A binder for this site on the DUF1858 domain-containing protein has to solve a mixed chemical problem. Hydrophobic side chains lie among charged and polar ones on helices and adjoining loops, and covering the greasy parts risks burying polar groups without a partner. All structures and binding outcomes described here were predicted computationally, and none was measured.

Target sequence: MTVYYTIMGYFPVLRRKMDAEFKRVGFKNIKEKRWFLNKVLGKAPYLSNMSIMEMERVISELQKYNNVSEIE

Starting nanobody (VHH): EVQLVESGGGVVQPGRSLRLSCAASGFTFSEHVMHWVRQAPGKGLEWIGNIFLLGGTLYNPSLKSLVTISRDDSTNTLYLQMNSLRAEDTAIYYCARVGDDGYTFGYWGKGTLVTVSS

Predicted complex (target, then binder):
């Protein structure tokens, strides 16, 4: 509810970046994405419910890779 | 305690460049996404951009190509390079980190004033 007003529109830009990074690395479905969320965060929140800090951590981790085949 | 200290502000002429620094302490700098935010006189806060842990950046679309954010994890320092400065870039510039709630900028510096004036 309040996310858009607390960081001056950063949330939608960050969300778009996260979606783009999943696509760039080659994640094909929600099951793969949720596996990765659990690997990085220790939990797999719904994408619509992720906090800014969670998204920042996930994006930072995705940026280590050029494709999914590199991820253990 | 978390501390963020900005420096490098001052009076500059239009068209010139300026690099701001932010010295960080009290947390593991290399493990956090860092941000620059500014506030022009009489205006609200404007997010400038961020830098992710490995150096990837994301910028406010209205400011893209005017700024560059970088970081040096060995010195716990965040940088903002600003080029082709205009009078409308006059503002207090803050570095920031997302706070413990995960939704707001909970940690801020005191800011450094940049005045662009002829």
């Amino acid at each position: 509810m309040t996310v858009y007003y607390t960081i001056m529109g950063y949330f939608p830009v960050l969300r778009r970046k996260m979606d783009a990074e999943f696509k760039r690395v080659g994640f094909k479905n929600i099951k793969e994405k949720r596996w990765f969320l659990n690997k990085v965060l220790g939990k797999a929140p719904y994408l619509s419910n992720m906090s800014i800090m969670e998204m920042e951590r996930v994006i930072s981790e995705l940026q280590k890779y050029n494709n999914v085949s590199e991820i253990e | 305690e978390v501390q963020l200290v900005e420096s490098g502000g001052g009076v500059v002429q239009p068209g010139r460049s300026l690099r701001l620094s932010c010295a960080a302490s009290g947390f593991t700098f290399s493990e956090h996404v860092m941000h620059w935010v500014r506030q022009a006189p009489g205006k609200g806060l404007e997010w400038i951009g961020n830098i992710f842990l490995l150096g990837g950046t994301l910028y406010n679309p209205s400011l893209k190509s005017l700024v560059t954010i970088s970081r040096d994890d060995s010195t716990n320092t965040l940088y903002l390079q600003m080029n082709s400065l205009r009078a409308e870039d006059t503002a207090i510039y803050y570095c920031a980190r997302v706070g413990d709630d995960g939704y707001t900028f909970g940690y801020w510096g005191k800011g450094t004033l940049v005045t662009v004036s002829s």

Numbering runs sequentially along each chain, without an antibody scheme. Residues belong to the nanobody unless marked as the target's.

## Design 1: G102V+F105W

In CDR3, G102 made backbone-to-backbone hydrogen bonds with target I52 and M53, while F105 rested against target I7. The design underperformed the starting sequence in silico. W105 lay against target Y10, but V102 kept no stable contact. A branched side chain probably hindered the close backbone approach that glycine allowed.

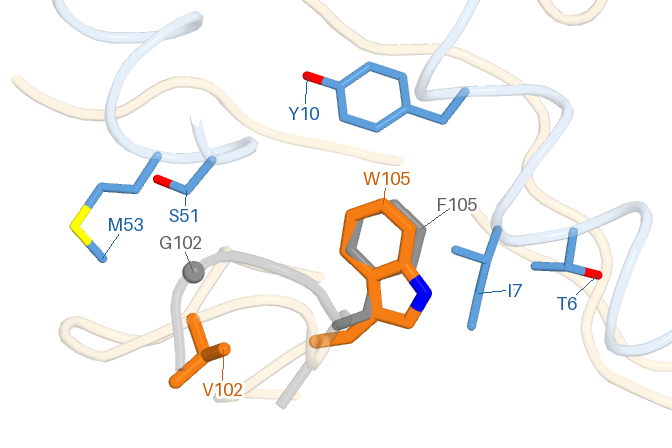
G102V+F105W near target I7, Y10, S51 and M53, with old side chains gray, new ones orange and target residues blue. Each close-up shows one of several predicted models, with close polar atoms joined by dashes; the text goes by what most predictions agree on, which may be fewer bonds.

## Design 2: L53Q+T104Y

L53 in CDR2 leaned on target S60, and T104 in CDR3 grazed target I7. This pair underperformed the start in silico. Q53 hydrogen-bonded to target S60 and Y104 reached target V3. However, F52 traded target L14 for E56, and V98 lost target M53, suggesting that the new contacts came at the expense of hydrophobic packing.

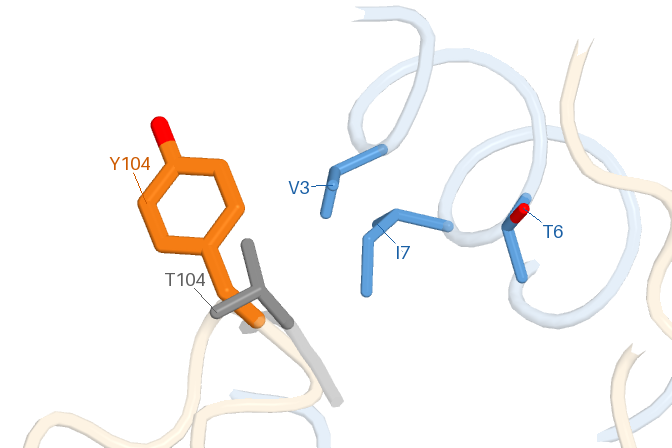
T104Y beside target V3, T6 and I7.

## Design 3: F52K+L58F

Both positions lie in CDR2, where F52 covered target L14, I59 and Q63, and L58 covered target V13, L14 and K17. In silico, the result underperformed by a wide margin. No reliable binding pose emerged. Placing lysine's charge against a largely hydrophobic patch was a plausible cause, though the bulkier F58 may have contributed.

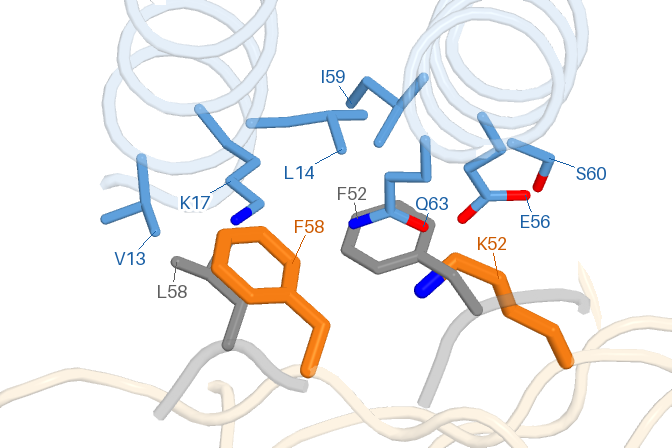
F52K+L58F with target V13, L14, K17, I59 and Q63.

## Design 4: V98A+G102D

V98 in CDR3 sat against target M53, near the backbone bonds from G102 to target I52 and M53. The variant underperformed in silico. A98 only brushed target I52, M53 and E56, and D102 only brushed target S51 and I52. Although F105 gained target Y10, that apparently did not make up for the lost packing and hydrogen bonds.

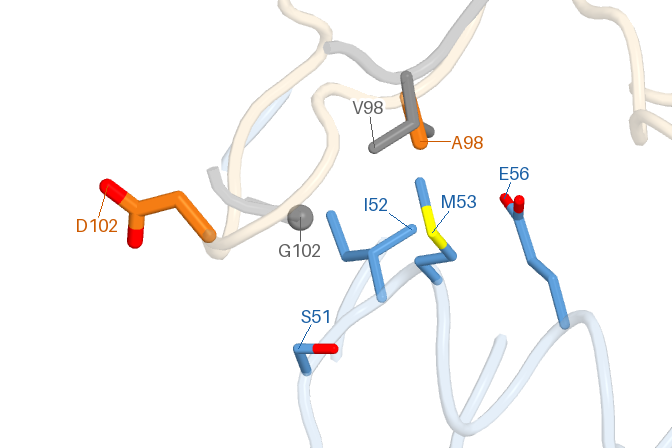
V98A+G102D beside target S51, I52, M53 and E56.

## Design 5: F52M+F105R

Two aromatic rings were replaced: F52, which contacted target L14, I59 and Q63, and F105, which contacted target I7. The design heavily underperformed in silico and could not be placed on the target with confidence. Flexible methionine and charged arginine may both have been poor stand-ins for flat, nonpolar rings.

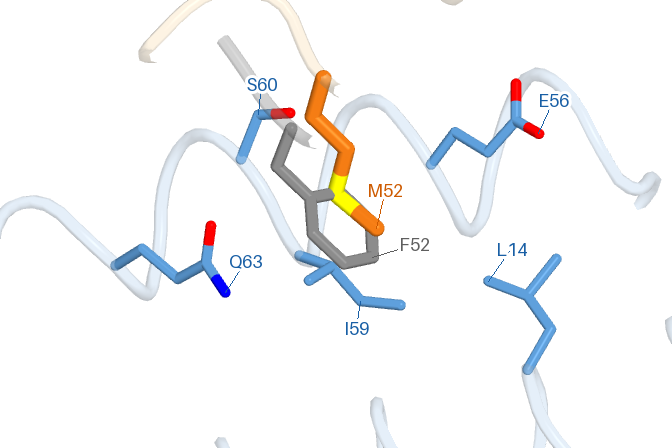
F52M among target L14, E56, I59 and Q63.

## Design 6: V33M+V98Y

V33 in CDR1 lay against target E56, and V98 against target M53, about a helical turn away. With both enlarged, the nanobody greatly underperformed in silico. Its binding pose was uncertain, so crowding against this helix is only a reasonable guess at the cause.

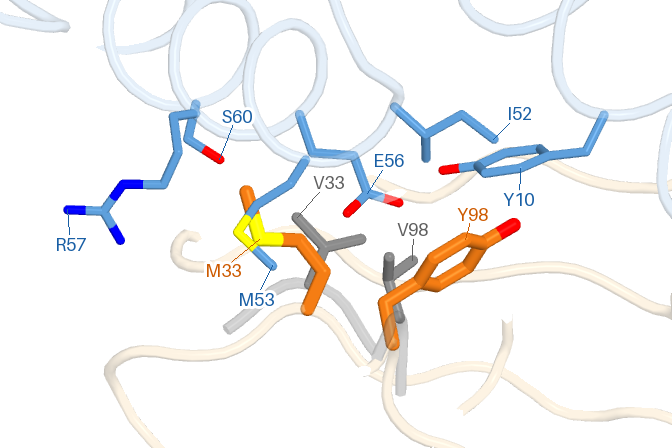
V33M+V98Y near target Y10, M53, E56 and R57.

## Design 7: F52W+G56K

F52 occupied the patch formed by target L14, I59 and Q63, while G56 in CDR2 skimmed target Q63. The combination underperformed in silico. W52 kept the ring's partners and added target E56. K56 lay along target Q63 but approached target R24, so repulsion between positive charges may have offset the extra packing.

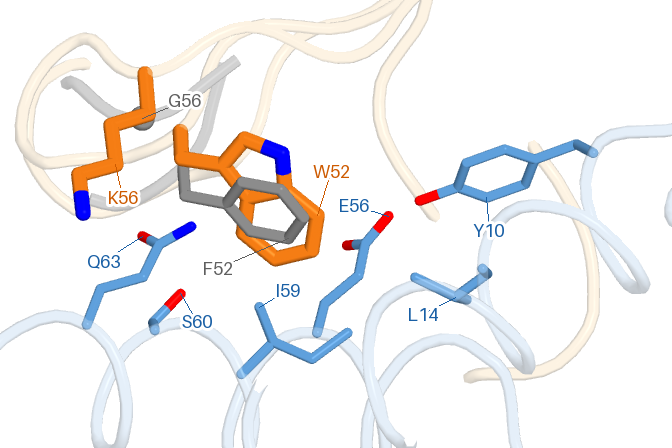
F52W+G56K with target L14, E56, I59 and Q63.

## Design 8: V33R+V98H

V33 and V98, which touched target E56 and M53 respectively, became larger polar residues. This design fell far short of the start in silico, with no dependable pose. Arginine could in principle pair with target E56, but the space probably suited compact, nonpolar side chains better.

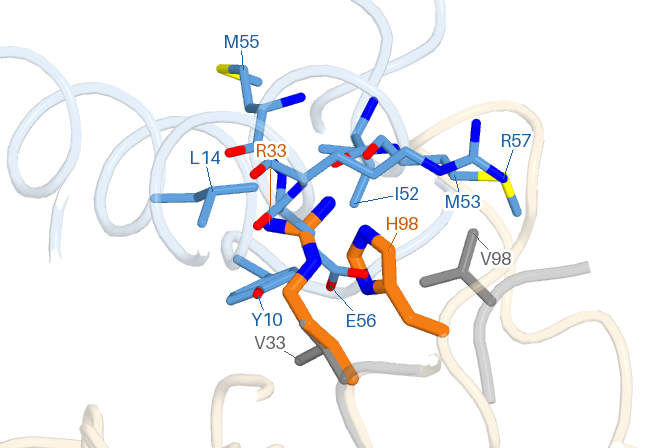
V33R+V98H laid onto the earlier design's pose, near target Y10, I52, M53 and E56.

## Design 9: L54G+Y103N

L54 in CDR2 contacted target K64, and Y103 in CDR3 contacted target S51. The design outperformed the start in silico and became the running best, carrying both substitutions forward.

N103 stayed against target S51 and added a hydrogen bond to the backbone of target I52. G54 had no lasting contact, but the neighboring L53 backbone gained a hydrogen bond to target S60. A short amide likely fitted the exposed target backbone, and glycine may have let CDR2 settle. Neither substitution was tested alone.

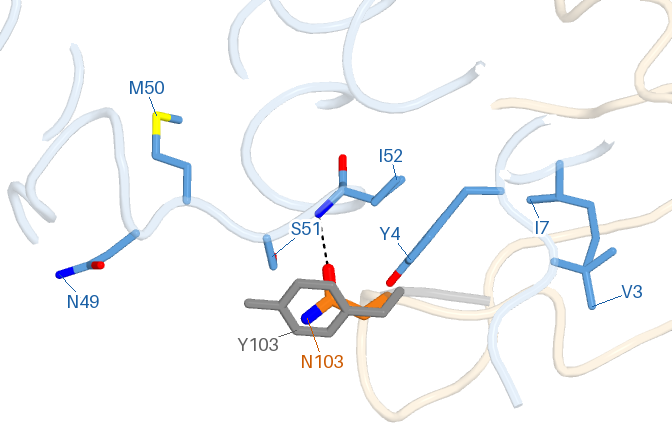
Y103N near target Y4, N49, S51 and I52.

## Design 10: N103L+G106Q

N103 touched target S51 and bonded to the target I52 backbone, whereas G106 in CDR3 had no regular partner. Their replacement strongly underperformed the new running best in silico. L103 still met target S51, and Q106 found no stable contact. Leucine is close to asparagine in size but its side chain cannot hydrogen-bond, which probably mattered here.

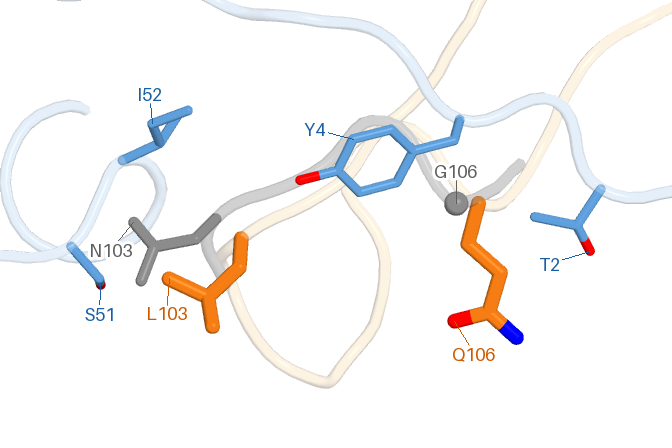
N103L+G106Q with target T2, Y4, S51 and I52.

## Design 11: V98F+N103L

V98 supplied packing against target M53, and N103 engaged target S51 and I52. In silico, this variant underperformed badly. The pose shifted, with F98 against target I7, Y10 and I52 and L103 just reaching target I7. G102 also lost its backbone bond to target M53. The larger ring may have displaced a loop already missing its asparagine anchor.

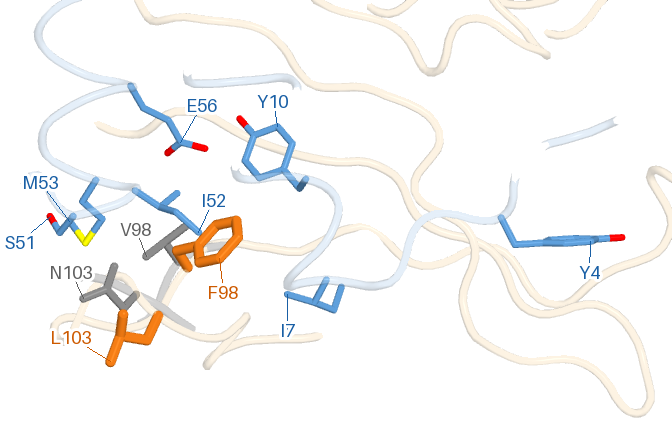
V98F+N103L among target I7, Y10, I52 and M53.

## Design 12: L58D+N103Y

L58 spanned target V13, L14 and K17, while N103, bonded to the target I52 backbone, reverted to tyrosine. The design substantially underperformed in silico. D58 retained only a faint contact with target K17. Y103 touched target S51 and bonded to the target N49 backbone instead. A possible charge attraction seemed a poor exchange for leucine's hydrophobic cover, though the reversion may share the blame.

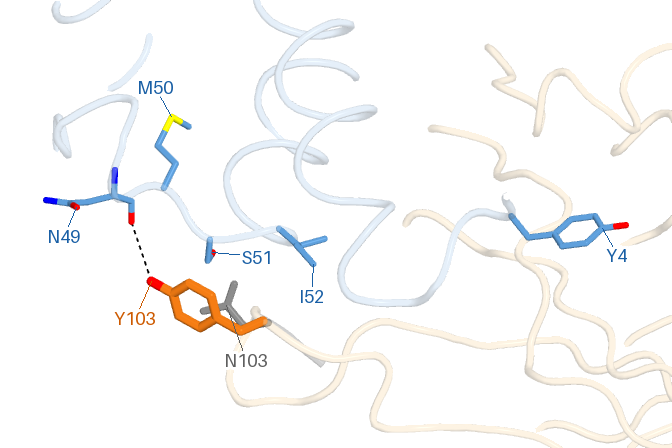
N103Y beside target N49, S51 and I52.

## Design 13: F29I+M34V

Neither F29 nor M34, both in CDR1, consistently touched the target. This pair outperformed the running best in silico, and both substitutions were kept. I29 and V34 also made no steady contact, so the interface does not explain the gain. These positions usually face into the nanobody fold and might have altered how CDR1 was supported.

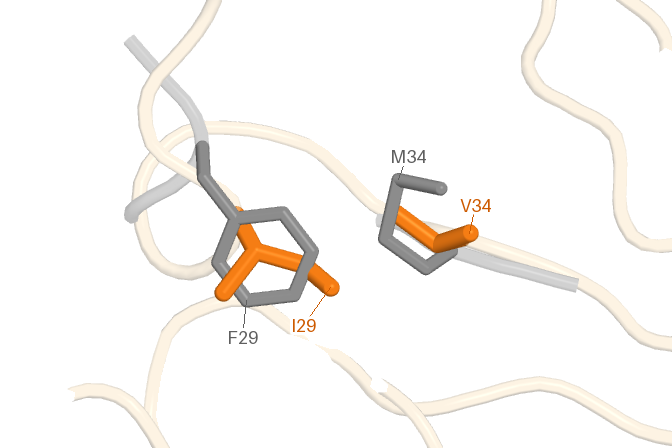
F29I+M34V, with no target residue close enough to be drawn.

## Design 14: H32F+N103L

H32 in CDR1 had no stable target partner, while N103 met target S51 and the I52 backbone. The result markedly underperformed the updated running best in silico. F32 grazed target M53 and R57, L103 grazed target S51 and I52, and framework W108 gained target I7. As in the other leucine variants, the missing side-chain hydrogen bond at 103 was a likely cost.

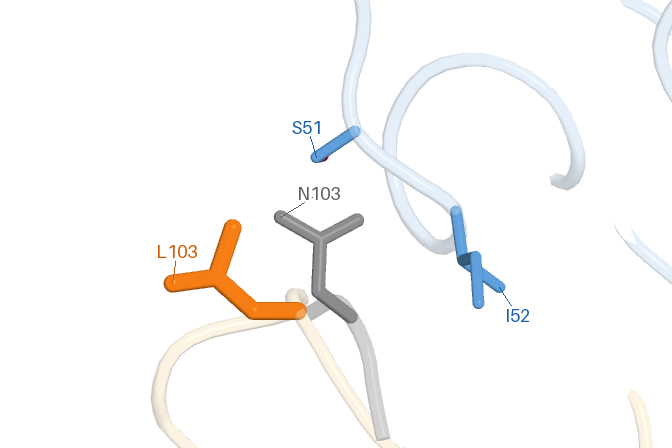
N103L next to target S51 and I52.

## Design 15: L53Y+L58I

L53 engaged target S60 through both packing and a backbone hydrogen bond, and L58 lay across target V13, L14 and K17. The design underperformed by a large margin in silico.

Y53 kept those interactions, adding packing with target R57 and a hydrogen bond to target E61. The G56 backbone also bonded to target Q63. Meanwhile, I58 exchanged target L14 for Y10, and framework P61 lost target V13. The fit around target V13 and L14 may have mattered more than the added polar bonds.

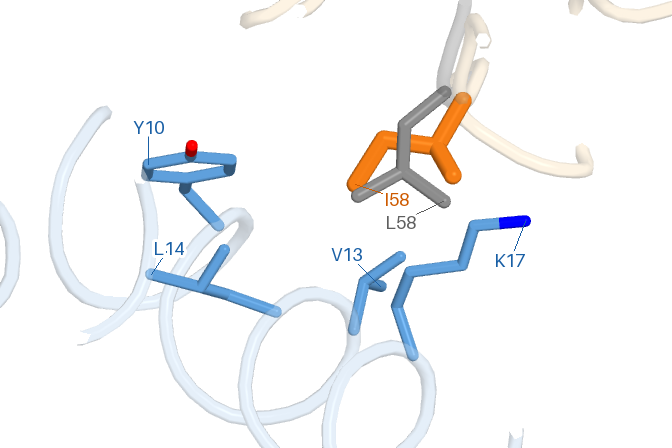
L58I against target Y10, V13, L14 and K17.

## Design 16: D100G+G106E

D100 and G106 in CDR3 both lacked persistent target contacts. In silico, the variant outperformed the running best and replaced it. G100 still had no steady partner, and E106 only skimmed target M1 and T2.

The clearer changes lay elsewhere: the E31 backbone bonded to target R57, and framework V37 and L45 closed against target M8. Relocating a glycine and a negative charge may have reshaped CDR3 and let the target's N-terminal segment sit closer to the framework.

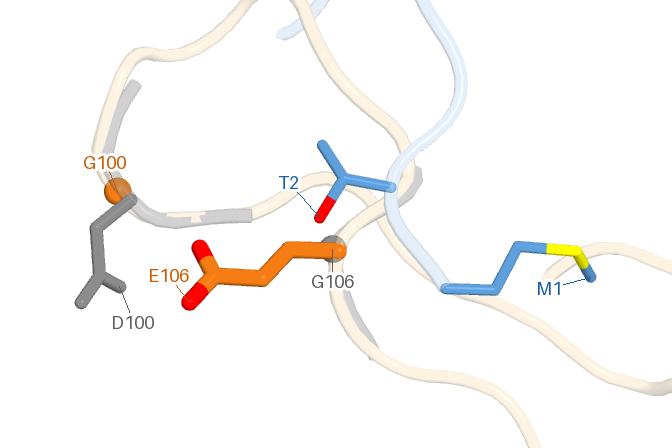
D100G+G106E with target M1 and T2.

## Design 17: F52Y+T104Y

By now F52 contacted target L14, K17, E56, I59 and Q63, and T104 lay along target T2, V3 and Y4. The double tyrosine design severely underperformed in silico, yielding no trustworthy pose. Burying a hydroxyl at 52 or crowding the target's N-terminal segment at 104 could each have been responsible.

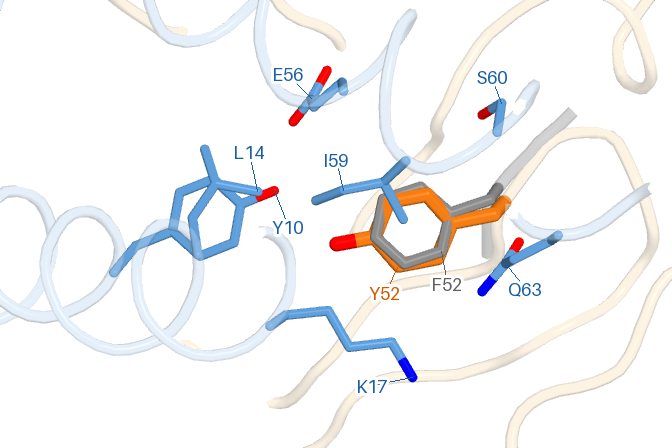
F52Y surrounded by target L14, K17, E56, I59 and Q63.

## Design 18: F52L+Y59W

F52 bridged target L14 and K17 to target E56, I59 and Q63, whereas Y59 in CDR2 scarcely reached target V13. This pair also greatly underperformed in silico. L52 held only target K17, and W59 remained marginal. F105 gained target Y5, but E31 lost its bond to target R57 and V98 left target M53. Leucine probably could not fill the ring's space.

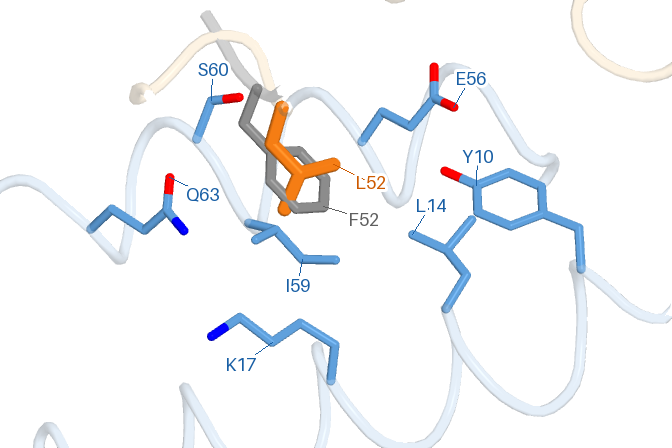
F52L near target L14, K17, I59 and Q63.

## Design 19: H32Y+E106D

H32 lightly touched target R57, as E106 did target M1 and T2. The design underperformed in silico. Y32 kept its light contact, but D106 had no steady one. L45 lost target M8, T104 lost target Y4, and F105 lost a backbone-to-backbone bond with target V3. Because these losses clustered at the target's N-terminal segment, the shorter acid is the likelier cause, although it was not isolated.

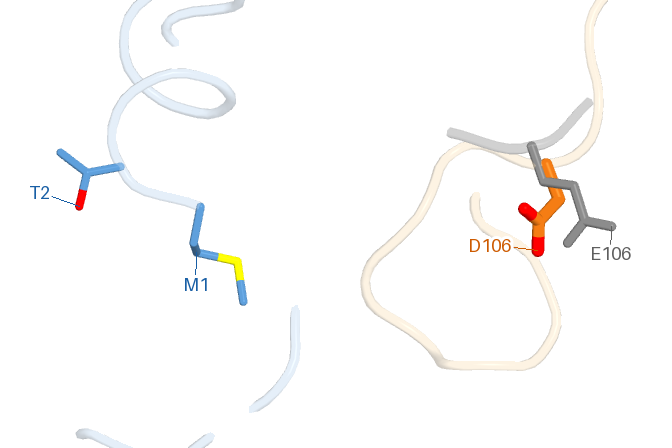
E106D beside target M1 and T2.

## The resulting nanobody

Design 16 was the overall best and far outperformed the start in silico, with a confidently predicted interface. It carried F29I+M34V+L54G+D100G+Y103N+G106E.

Final sequence: EVQLVESGGGVVQPGRSLRLSCAASGFTISEHVVHWVRQAPGKGLEWIGNIFLGGGTLYNPSLKSLVTISRDDSTNTLYLQMNSLRAEDTAIYYCARVGGDGNTFEYWGKGTLVTVSS

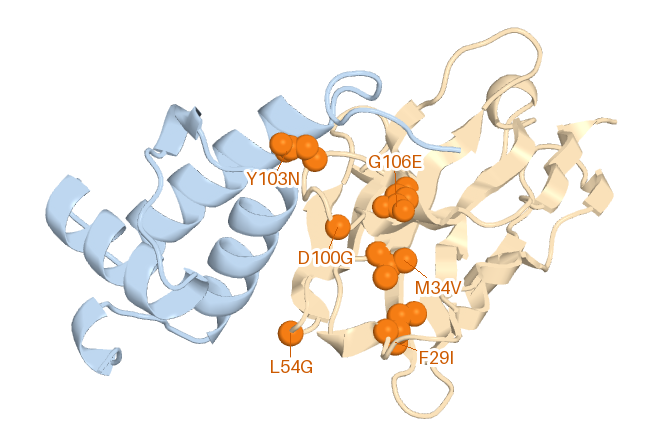
The final complex, with the target pale blue, the binder pale orange and side chains that differ from the start as orange spheres.

On the target's helices, the predictions favored phenylalanine at 52 and leucine at 58 to cover target V13, L14 and I59, with compact valines at 33 and 98 against target E56 and M53. Polar groups had partners too: H35 bonded to target E56 and N50 to target Y10. Framework V37, L45 and W47 covered target M8, although none of these five supporting positions was varied.

In CDR3, the predictions favored recognition of the target's backbone. That meant glycine at 102 for target I52 and M53, and asparagine at 103 for target I52. T104 and F105 lay along the target's N-terminal segment, with glutamate beside them at 106.

Since substitutions came in pairs, individual preferences remain inferences. Taken together, the predictions argued against bulk at 33 or 98, adding a side chain at 102, leucine at 103, tyrosine at 104, and giving up hydrophobic fit at 52 or 58 for charge or extra hydrogen bonds.